Mutating an antibody Fv against CutA

The target is the divalent-cation tolerance protein CutA from an unclassified Candidatus Omnitrophota bacterium. The site combines a helical face, a stretch of strands and the loops between them. All structures here are computed, and each outcome is a forecast of how binding changes, with no measurement behind it.

Target sequence: MRFVCVFTTAPQLTFARKLAGLLIEKKLAACVTLIPSVESHYFWKGKKEKSREVQLIIKTTQKQFKKIERFFKKNHPYEVPELIGLPVLSASKNYSSWILSVLSDD

Starting Fv: VH: EVKLVESGGGLVQPGGSLRLSCATSGFNILKFGYAWVRQPPGKALEWLAFISGGVDVVTTDYSASVKGRFTISRDNSQSILYLQMNTLRAEDSATYYCARKVVRPNYYDYWGQGTLVTVSA VL: QVLMTQTPLSLPVSLGDQASISCRSSQSLVDSGGFTELEWYLQKPGQSPKLLIYKVSNRFSGVPDRFSGSGSGTDFTLKISRVEAEDLGVYYCFQSTHSPSTFGGGTKLEIK

Here is the predicted structure of the unmutated complex.
């Protein structure tokens, strides 16, 4: 079983909380951690931009990644949202068991 | 070609109701935010209401002047925004604009041409 | 709600002059992350508003470099270094740092 941390951002904390709540409710994530204020530097339509965002760190399995991608196509407010999955090299035994239990449909 | 076109304005009596529409085309309605903004004749712009994109995760916000009387909504299948206006007053007489918000970096980049609402006895 | 006060209400200019428009907010527009969501719009006669400046000082695509925005906290300024006929109309400041979003009262730039 492969675990992943999925990274995405949101424009405000109120939106990020709703997004996190639905990810948990739909069993797309075991845990979603919010970092309320981050600063992103990027280019957009040829211009250098800087924005305040909320960082979401989504703890889940690799099987859920495509489901999260489909969910974001409908629900993420950006034209081109961040959606990056990082493989989890190691997780503690108890934490791994917990992730699997909360993502089970049983 | 991004377009927003308001319609549904007209003459209405005080206490009446009216629903404005904003037809959108040339972009994915789910990936932007939207506002209604009004302008009484010869007066300043007034921001009224906002709705986020998305299907299951939707946020709204309202100015104090219209909260409880006006409702912003969206029909995603038809790509139309609505403003339901209830309990209309003479001071609601204005040209009503819809505007598209690019949520990141955060600005309104396209506006409709406006639709006129006149509230008079 | 945040009150946005623009001065002057009317600004008569000759073509080629510099113009300066002030916008003052009733509260600081600096959010918890140090960002300020302050925009300037131009509404030409008979037209919808058009974005000029966002986040205090960033020119929107296609806006000439004779437009510049500055300021911080509660005090903001839009400058036009050399007014042209196409710049005439009503200028609005707009804040979205605080909910609900609010416009200023407008400044009319006109020839005189």
């Amino acid at each position: 079983m492969r675990f992943v941390c999925v990274f995405t951002t949101a424009p405000q904390l109120t939106f990020a909380r709703k997004l996190a709540g639905l990810l948990i409710e739909k069993k797309l994530a075991a845990c979603v951690t919010l970092i309320p204020s981050v600063e992103s530097h990027y280019f957009w339509k040829g211009k250098k931009e800087k924005s305040r965002e909320v960082q979401l760190i989504i703890k889940t399995t690799q099987k859920q990644f495509k489901k999260i991608e489909r969910f974001f196509k409908k629900n993420h407010p950006y034209e081109v949202p961040e959606l990056i999955g990082l493989p989890v090299l190691s997780a503690s035994k108890n934490y791994s068991s917990w992730i699997l239990s909360v993502l089970s449909d049983d | 070609e991004v377009k927003l076109v308001e319609s549904g304005g007209g003459l209405v009596q005080p206490g009446g109701s009216l629903r404005l529409s904003c037809a959108t085309s040339g972009f994915n309605i789910l990936k932007f935010g939207y506002a209604w903004v009004r302008q009484p004749p010869g007066k300043a712009l007034e921001w009224l209401a906002f709705i986020s994109g998305g299907v299951d995760v939707v946020t709204t916000d309202y100015s104090a002047s219209v909260k409880g009387r006006f409702t912003i909504s969206r029909d995603n299948s038809q790509s139309i925004l609505y403003l339901q206006m209830n309990t209309l007053r003479a001071e609601d007489s204005a040209t009503y604009y819809c505007a598209r918000k690019v949520v990141r970096p955060n600005y309104y980049d396209y506006w409709g041409q406006g639709t006129l609402v006149t509230v008079s006895a | 709600q945040v009150l946005m006060t623009q001065t002057p209400l009317s600004l008569p200019v000759s073509l080629g002059d510099q113009a300066s428009i002030s916008c003052r907010s009733s509260q600081s527009l600096v959010d918890s992350g140090g960002f300020t969501e302050l925009e300037w719009y131009l509404q030409k006669p008979g037209q919808s508003p058009k974005l000029l400046i966002y986040k205090v000082s960033n020119r929107f695509s296609g806006v000439p470099d004779r437009f510049s925005g500055s300021g911080s906290g509660t005090d903001f300024t839009l400058k036009i270094s050399r007014v042209e006929a196409e710049d005439l109309g009503v200028y609005y400041c707009f804040q979205s740092t605080h909910s609900p979003s609010t416009f200023g009262g407008g400044t009319k730039l006109e020839i005189k």

Numbering is sequential along each chain. Binder residues are labelled VH or VL. In the starting model, CDR-H2 lies against the target's helices, CDR-H1 and CDR-H3 meet the loop around target Tyr78, and CDR-H3 and VL cover the strands. Each step mutates the template, the best design so far.

The first step is VL Phe35Leu in CDR-L1, where the ring rests against target Glu39, Lys50, Ser51 and Arg52. Predicted binding is about the same. Leucine keeps all but Glu39, and the VL Gly33 backbone gains a hydrogen bond to target Arg52, so an aromatic ring seems dispensable here. The template stays.

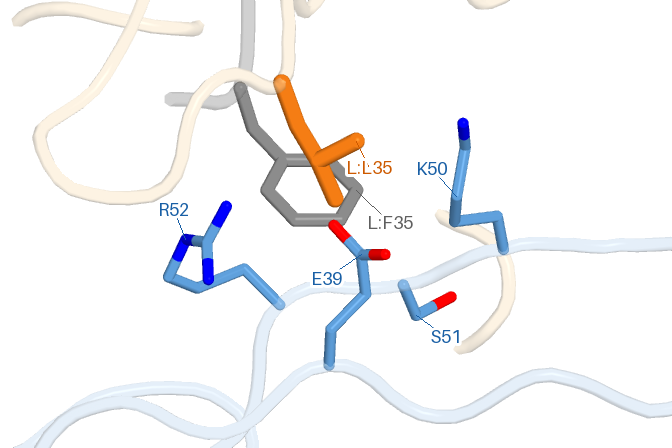
VL Phe35Leu beside target Glu39, Lys50, Ser51 and Arg52, with the old side chain gray, the new one orange and target residues blue. Throughout, dashed lines are the polar contacts of just the one model drawn; the discussion ignores those that don't recur across predictions.

VH Val102Phe changes a CDR-H3 residue that only grazes target Trp44. The result is a large predicted loss. The model no longer places the Fv with confidence, so there are no new contacts to read. The ring may be too bulky for this part of the loop, and valine stays.

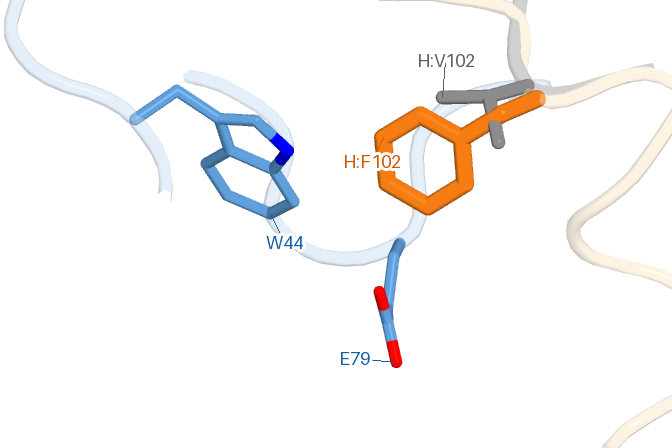
VH Val102Phe with target Trp44 and Glu79.

Also in CDR-H3, VH Pro105Ala replaces a proline lying against target Trp44 and Glu49. This design is predicted to bind better and becomes the template. Alanine merely brushes target Tyr42, Glu49 and Ser51, and VH Val57 and Val103 lose touch with target Leu22 and Pro77, respectively. However, the VH Arg104 backbone now hydrogen-bonds to target Ser51. Removing the proline ring probably lets the loop settle against the strand.

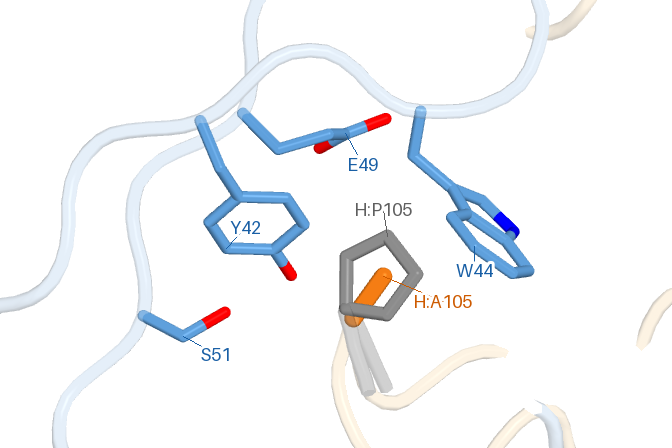
VH Pro105Ala with target Tyr42, Trp44, Glu49 and Ser51.

VH Ala105Val then enlarges that lightly touching side chain. The predicted effect is neutral. Valine makes fuller contact with target Tyr42, Trp44 and Glu49 to no evident benefit, which suggests that the earlier gain came from the backbone. Alanine is retained.

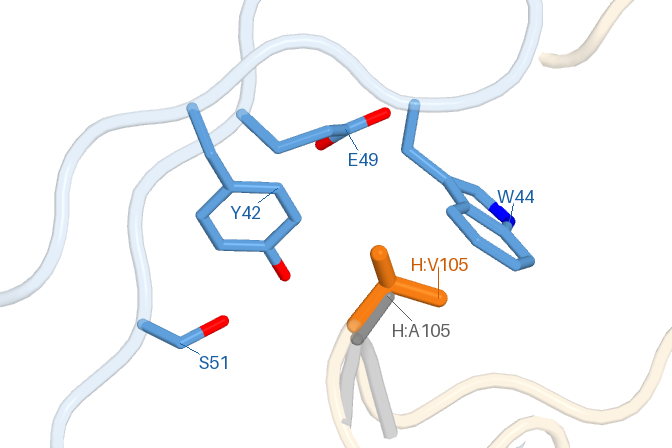
VH Ala105Val with target Tyr42, Trp44, Glu49 and Ser51.

VL Tyr54Phe removes the hydroxyl from a framework residue that leans on target Glu49 and hydrogen-bonds to it. The mutation is expected to hurt and is dropped. Phenylalanine hardly reaches Glu49, and the hydrogen bond is gone. The carboxylate likely needs a donor, which a bare ring cannot supply.

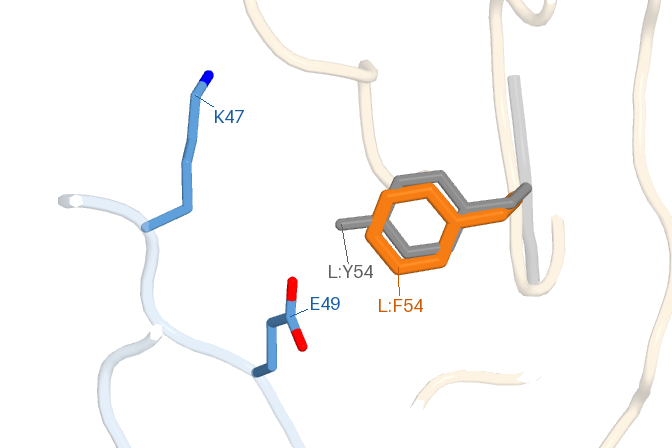
VL Tyr54Phe with target Lys47 and Glu49.

In CDR-L1, VL Asp31Leu replaces the salt-bridge partner of target Arg52. It scores level with the template, which stays. Leucine still lies against the arginine, and VH Ser52 and Thr59 pick up contact with target Phe15. The salt bridge may be worth little, as is common for charge pairs exposed to water.

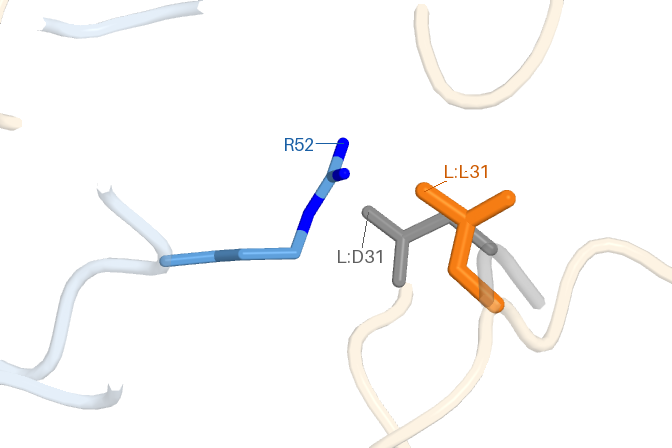
VL Asp31Leu with target Arg52.

VH Arg104Ser shortens a CDR-H3 side chain that contacts target Tyr42, Glu53 and Tyr78 and forms a salt bridge with Glu53. The predicted effect is strongly negative, and arginine stays. Serine keeps the backbone bond to target Ser51 and some contact with Tyr78, but reaches neither Tyr42 nor Glu53. VH Lys31 and Val103 also lose Tyr78. Arginine appears to anchor the region, laying its long side chain against aromatic rings while its charge meets the acid.

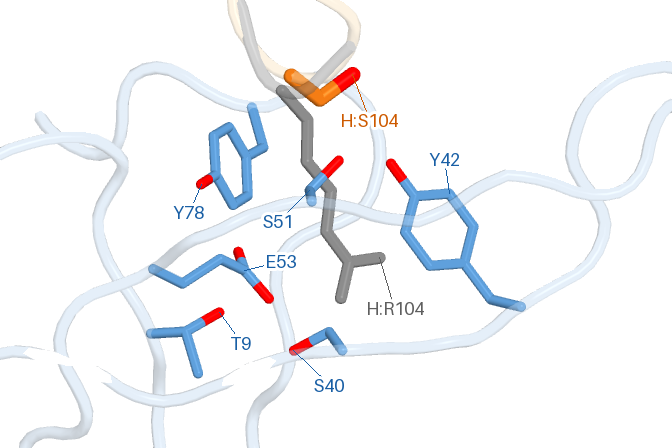
VH Arg104Ser with target Thr9, Ser40, Tyr42, Ser51, Glu53 and Tyr78.

The next step is VH Asp56Glu/Val57Ile in CDR-H2. The aspartate hydrogen-bonds to target Asn75, and the valine touches target Phe15, Lys18 and Asn75. Together the mutations give a predicted gain, and both enter the template. Glutamate reaches target Lys26 for a salt bridge and keeps the backbone bond to Asn75. Isoleucine covers target Phe15, Lys18, Leu19 and Leu22, while VH Val58 loses its backbone bond to Lys18. Either the charge pair or the fuller hydrophobic contact could be responsible.

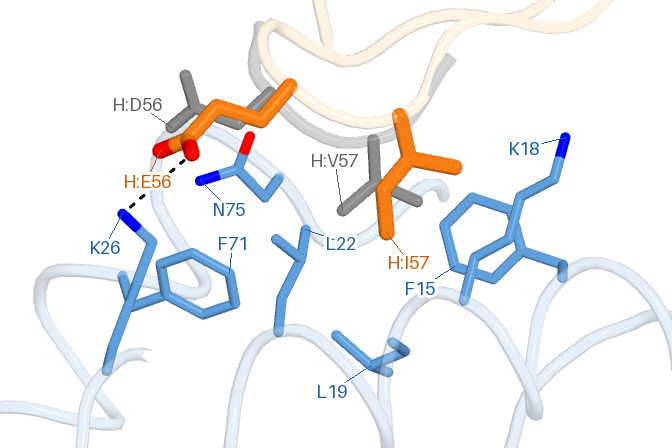
VH Asp56Glu/Val57Ile with target Phe15, Lys18, Leu19, Leu22, Lys26 and Asn75.

VL Val30Leu alters a CDR-L1 residue with no persistent target contact. Predicted binding hardly moves. Leucine does not engage the target either, which probably explains the result, and valine is kept.

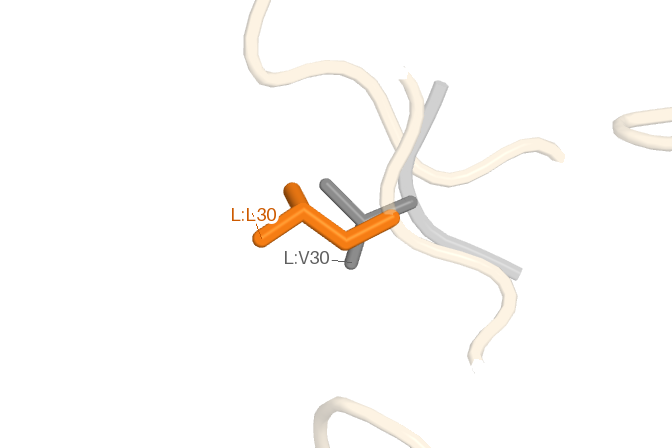
VL Val30Leu, with no target residue close enough to be drawn.

VH Ser52Met lengthens a CDR-H2 residue that also lacks a persistent contact. The design scores above the template and replaces it. Methionine reaches target Pro11 and Phe15, and VH Val103 regains target Pro77, although VH Glu56 sits less closely against target Asn75. The flexible nonpolar side chain plausibly fills space that serine left empty.

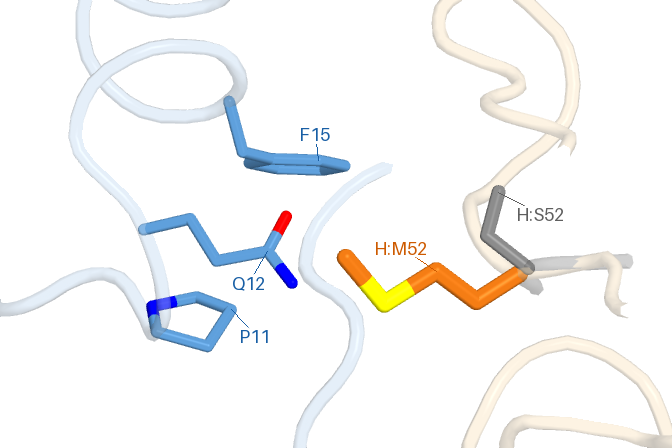
VH Ser52Met with target Pro11, Gln12 and Phe15.

In CDR-H1, VH Leu30Phe changes a residue resting on target Lys74. There is no clear predicted gain or loss. The ring touches the same lysine, VH Lys31 trades a hydrogen bond to the backbone of target Lys73 for one to Tyr78, and VH Val55 and Glu56 add contacts with target Lys74 and Phe71. These shifts seem to amount to little, and leucine stays.

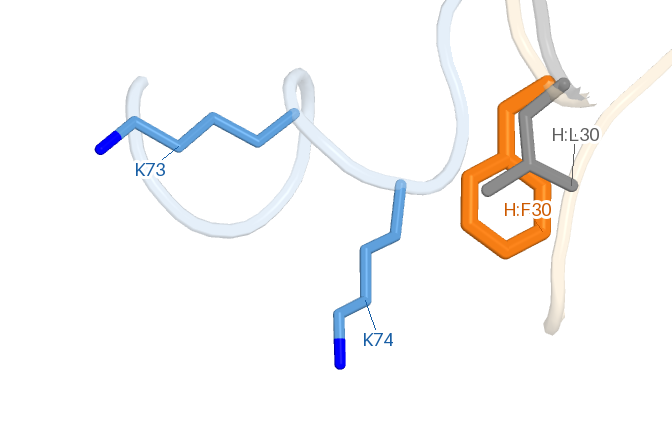
VH Leu30Phe with target Lys73 and Lys74.

VH Gly54Ser/Ile57Glu changes a glycine that skims target Lys74 and Asn75, along with the isoleucine covering target Phe15, Lys18, Leu19 and Leu22. The pair is predicted to bind worse and is discarded. Serine hydrogen-bonds to Asn75 and nearby residues add contacts, but glutamate keeps only Lys18. Putting a charge on the hydrophobic patch is the likely cost, though losing glycine's flexibility could also contribute.

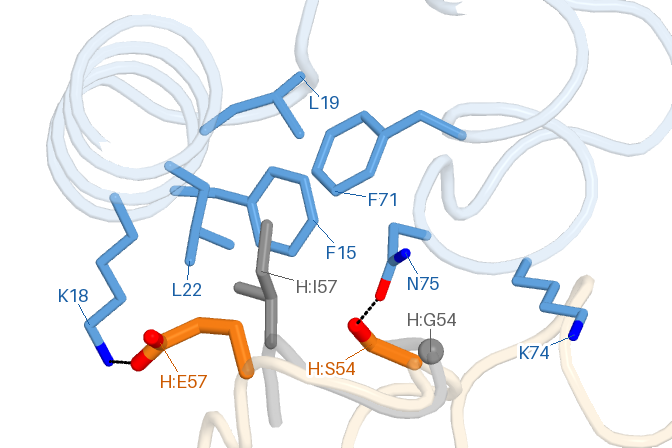
VH Gly54Ser/Ile57Glu with target Phe15, Lys18, Leu19, Leu22, Lys74 and Asn75.

VH Ile57Leu puts an isomer on that same helical patch. Predicted binding is comparable. Leucine covers the same target residues and adds a backbone hydrogen bond to target Asn75. Nonpolar bulk seems to matter more than the branching pattern, and isoleucine remains.

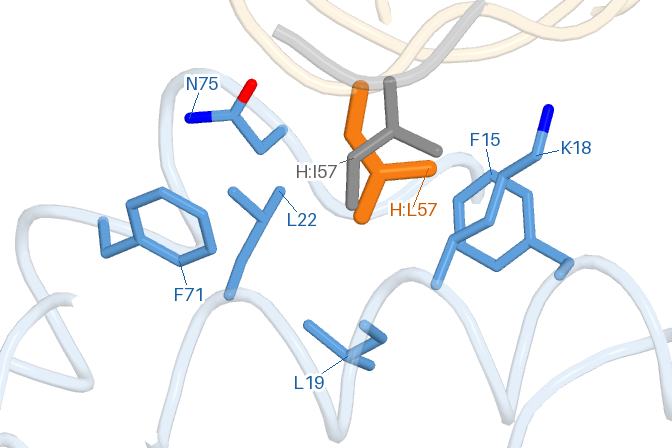
VH Ile57Leu with target Phe15, Lys18, Leu19, Leu22 and Asn75.

VH Glu56Asp/Ala105Val changes the partner of target Lys26 and the alanine that brushes target Tyr42, Glu49 and Ser51. The design scores about even with the template, which is kept. Aspartate gives up the salt bridge for renewed side-chain bonding to target Asn75, VH Ile57 gains a backbone bond to Asn75, and valine rests against Glu49. Since valine alone was neutral earlier, either acid seems to serve at VH 56. This hints that isoleucine drove the gain from VH Asp56Glu/Val57Ile, though it was never introduced alone.

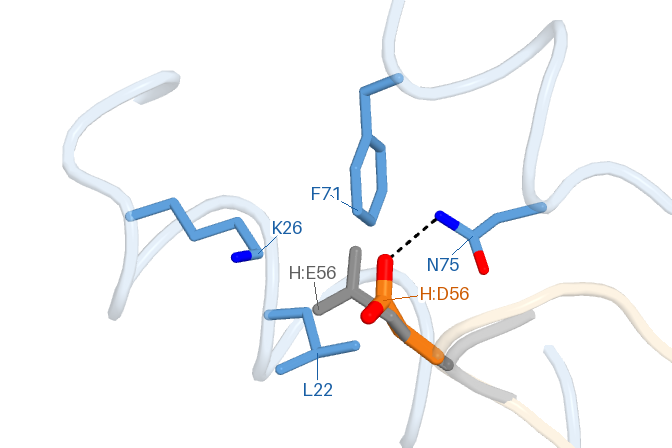
VH Glu56Asp with target Leu22, Lys26, Phe71 and Asn75.

VL Asp31Ile again replaces the aspartate paired with target Arg52. The mutation is expected neither to help nor to hurt. Like leucine, isoleucine keeps contact with the arginine without a salt bridge, further suggesting that the charge is optional. Aspartate stays.

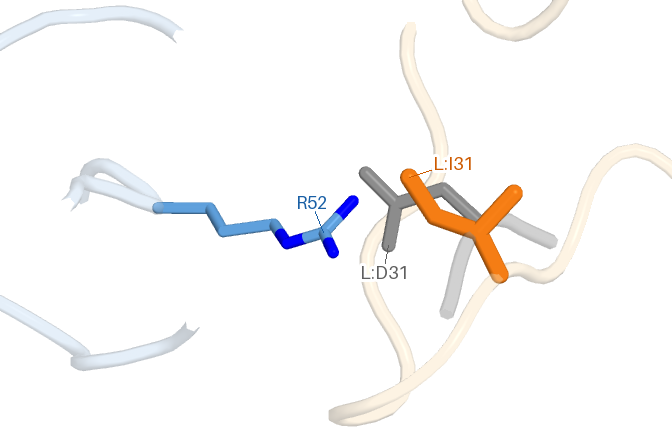
VL Asp31Ile with target Arg52.

VH Ala105Thr/Tyr107Asn changes the CDR-H3 alanine near target Tyr42, Glu49 and Ser51, and a tyrosine that just reaches target Trp44 and Glu49. The predicted effect is negligible, so neither is adopted. Threonine lies against Glu49, while asparagine makes no lasting contact. Neither side chain appears to contribute much, although opposing effects could cancel.

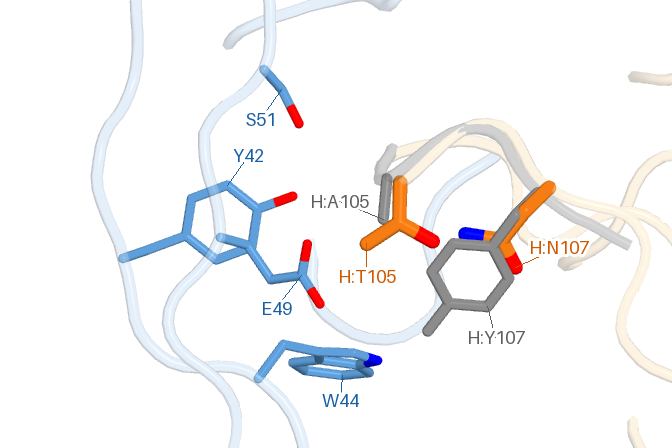
VH Ala105Thr/Tyr107Asn with target Tyr42, Trp44, Glu49 and Ser51.

The best design overall carries VH Ser52Met/Asp56Glu/Val57Ile/Pro105Ala, with VL unchanged. It is predicted to bind far better than the starting Fv, and its interface is modelled with confidence.

Final Fv: VH: EVKLVESGGGLVQPGGSLRLSCATSGFNILKFGYAWVRQPPGKALEWLAFIMGGVEIVTTDYSASVKGRFTISRDNSQSILYLQMNTLRAEDSATYYCARKVVRANYYDYWGQGTLVTVSA VL: QVLMTQTPLSLPVSLGDQASISCRSSQSLVDSGGFTELEWYLQKPGQSPKLLIYKVSNRFSGVPDRFSGSGSGTDFTLKISRVEAEDLGVYYCFQSTHSPSTFGGGTKLEIK

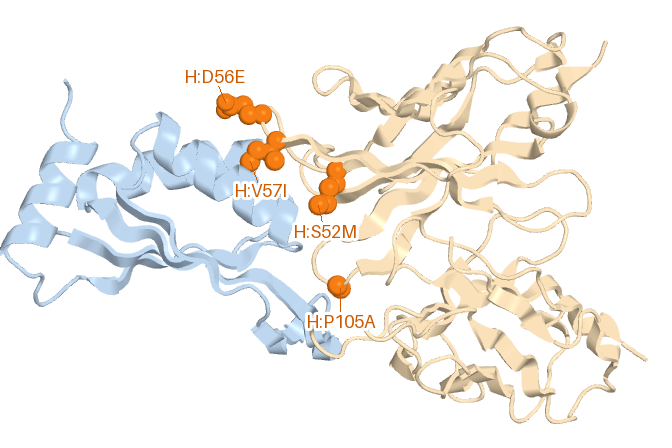
The whole final complex, with the target pale blue, the binder pale orange and the side chains that differ from the start as orange spheres.

The predictions favor a binder that pairs polar anchors on the strands with nonpolar cover on the helical face. The anchors are VH Arg104, lying against target Tyr42 and Tyr78 and paired with Glu53, and VL Tyr54, whose hydroxyl bonds to target Glu49. The cover comes from methionine at VH 52, over target Pro11 and Phe15, and isoleucine or leucine at VH 57, over target Phe15, Leu19 and Leu22. VH Lys31 bonds to the target backbone and VH Val103 rests by target Tyr78, but neither is tested by mutation.

At VH 105 the predictions prefer a small residue such as alanine or valine to proline. They accept either acid at VH 56, leucine at VL 35, and leucine or isoleucine at VL 31. They argue against shortening VH Arg104 to serine, removing the VL Tyr54 hydroxyl, placing a bulky ring at VH 102 and, less certainly, putting an acid at VH 57.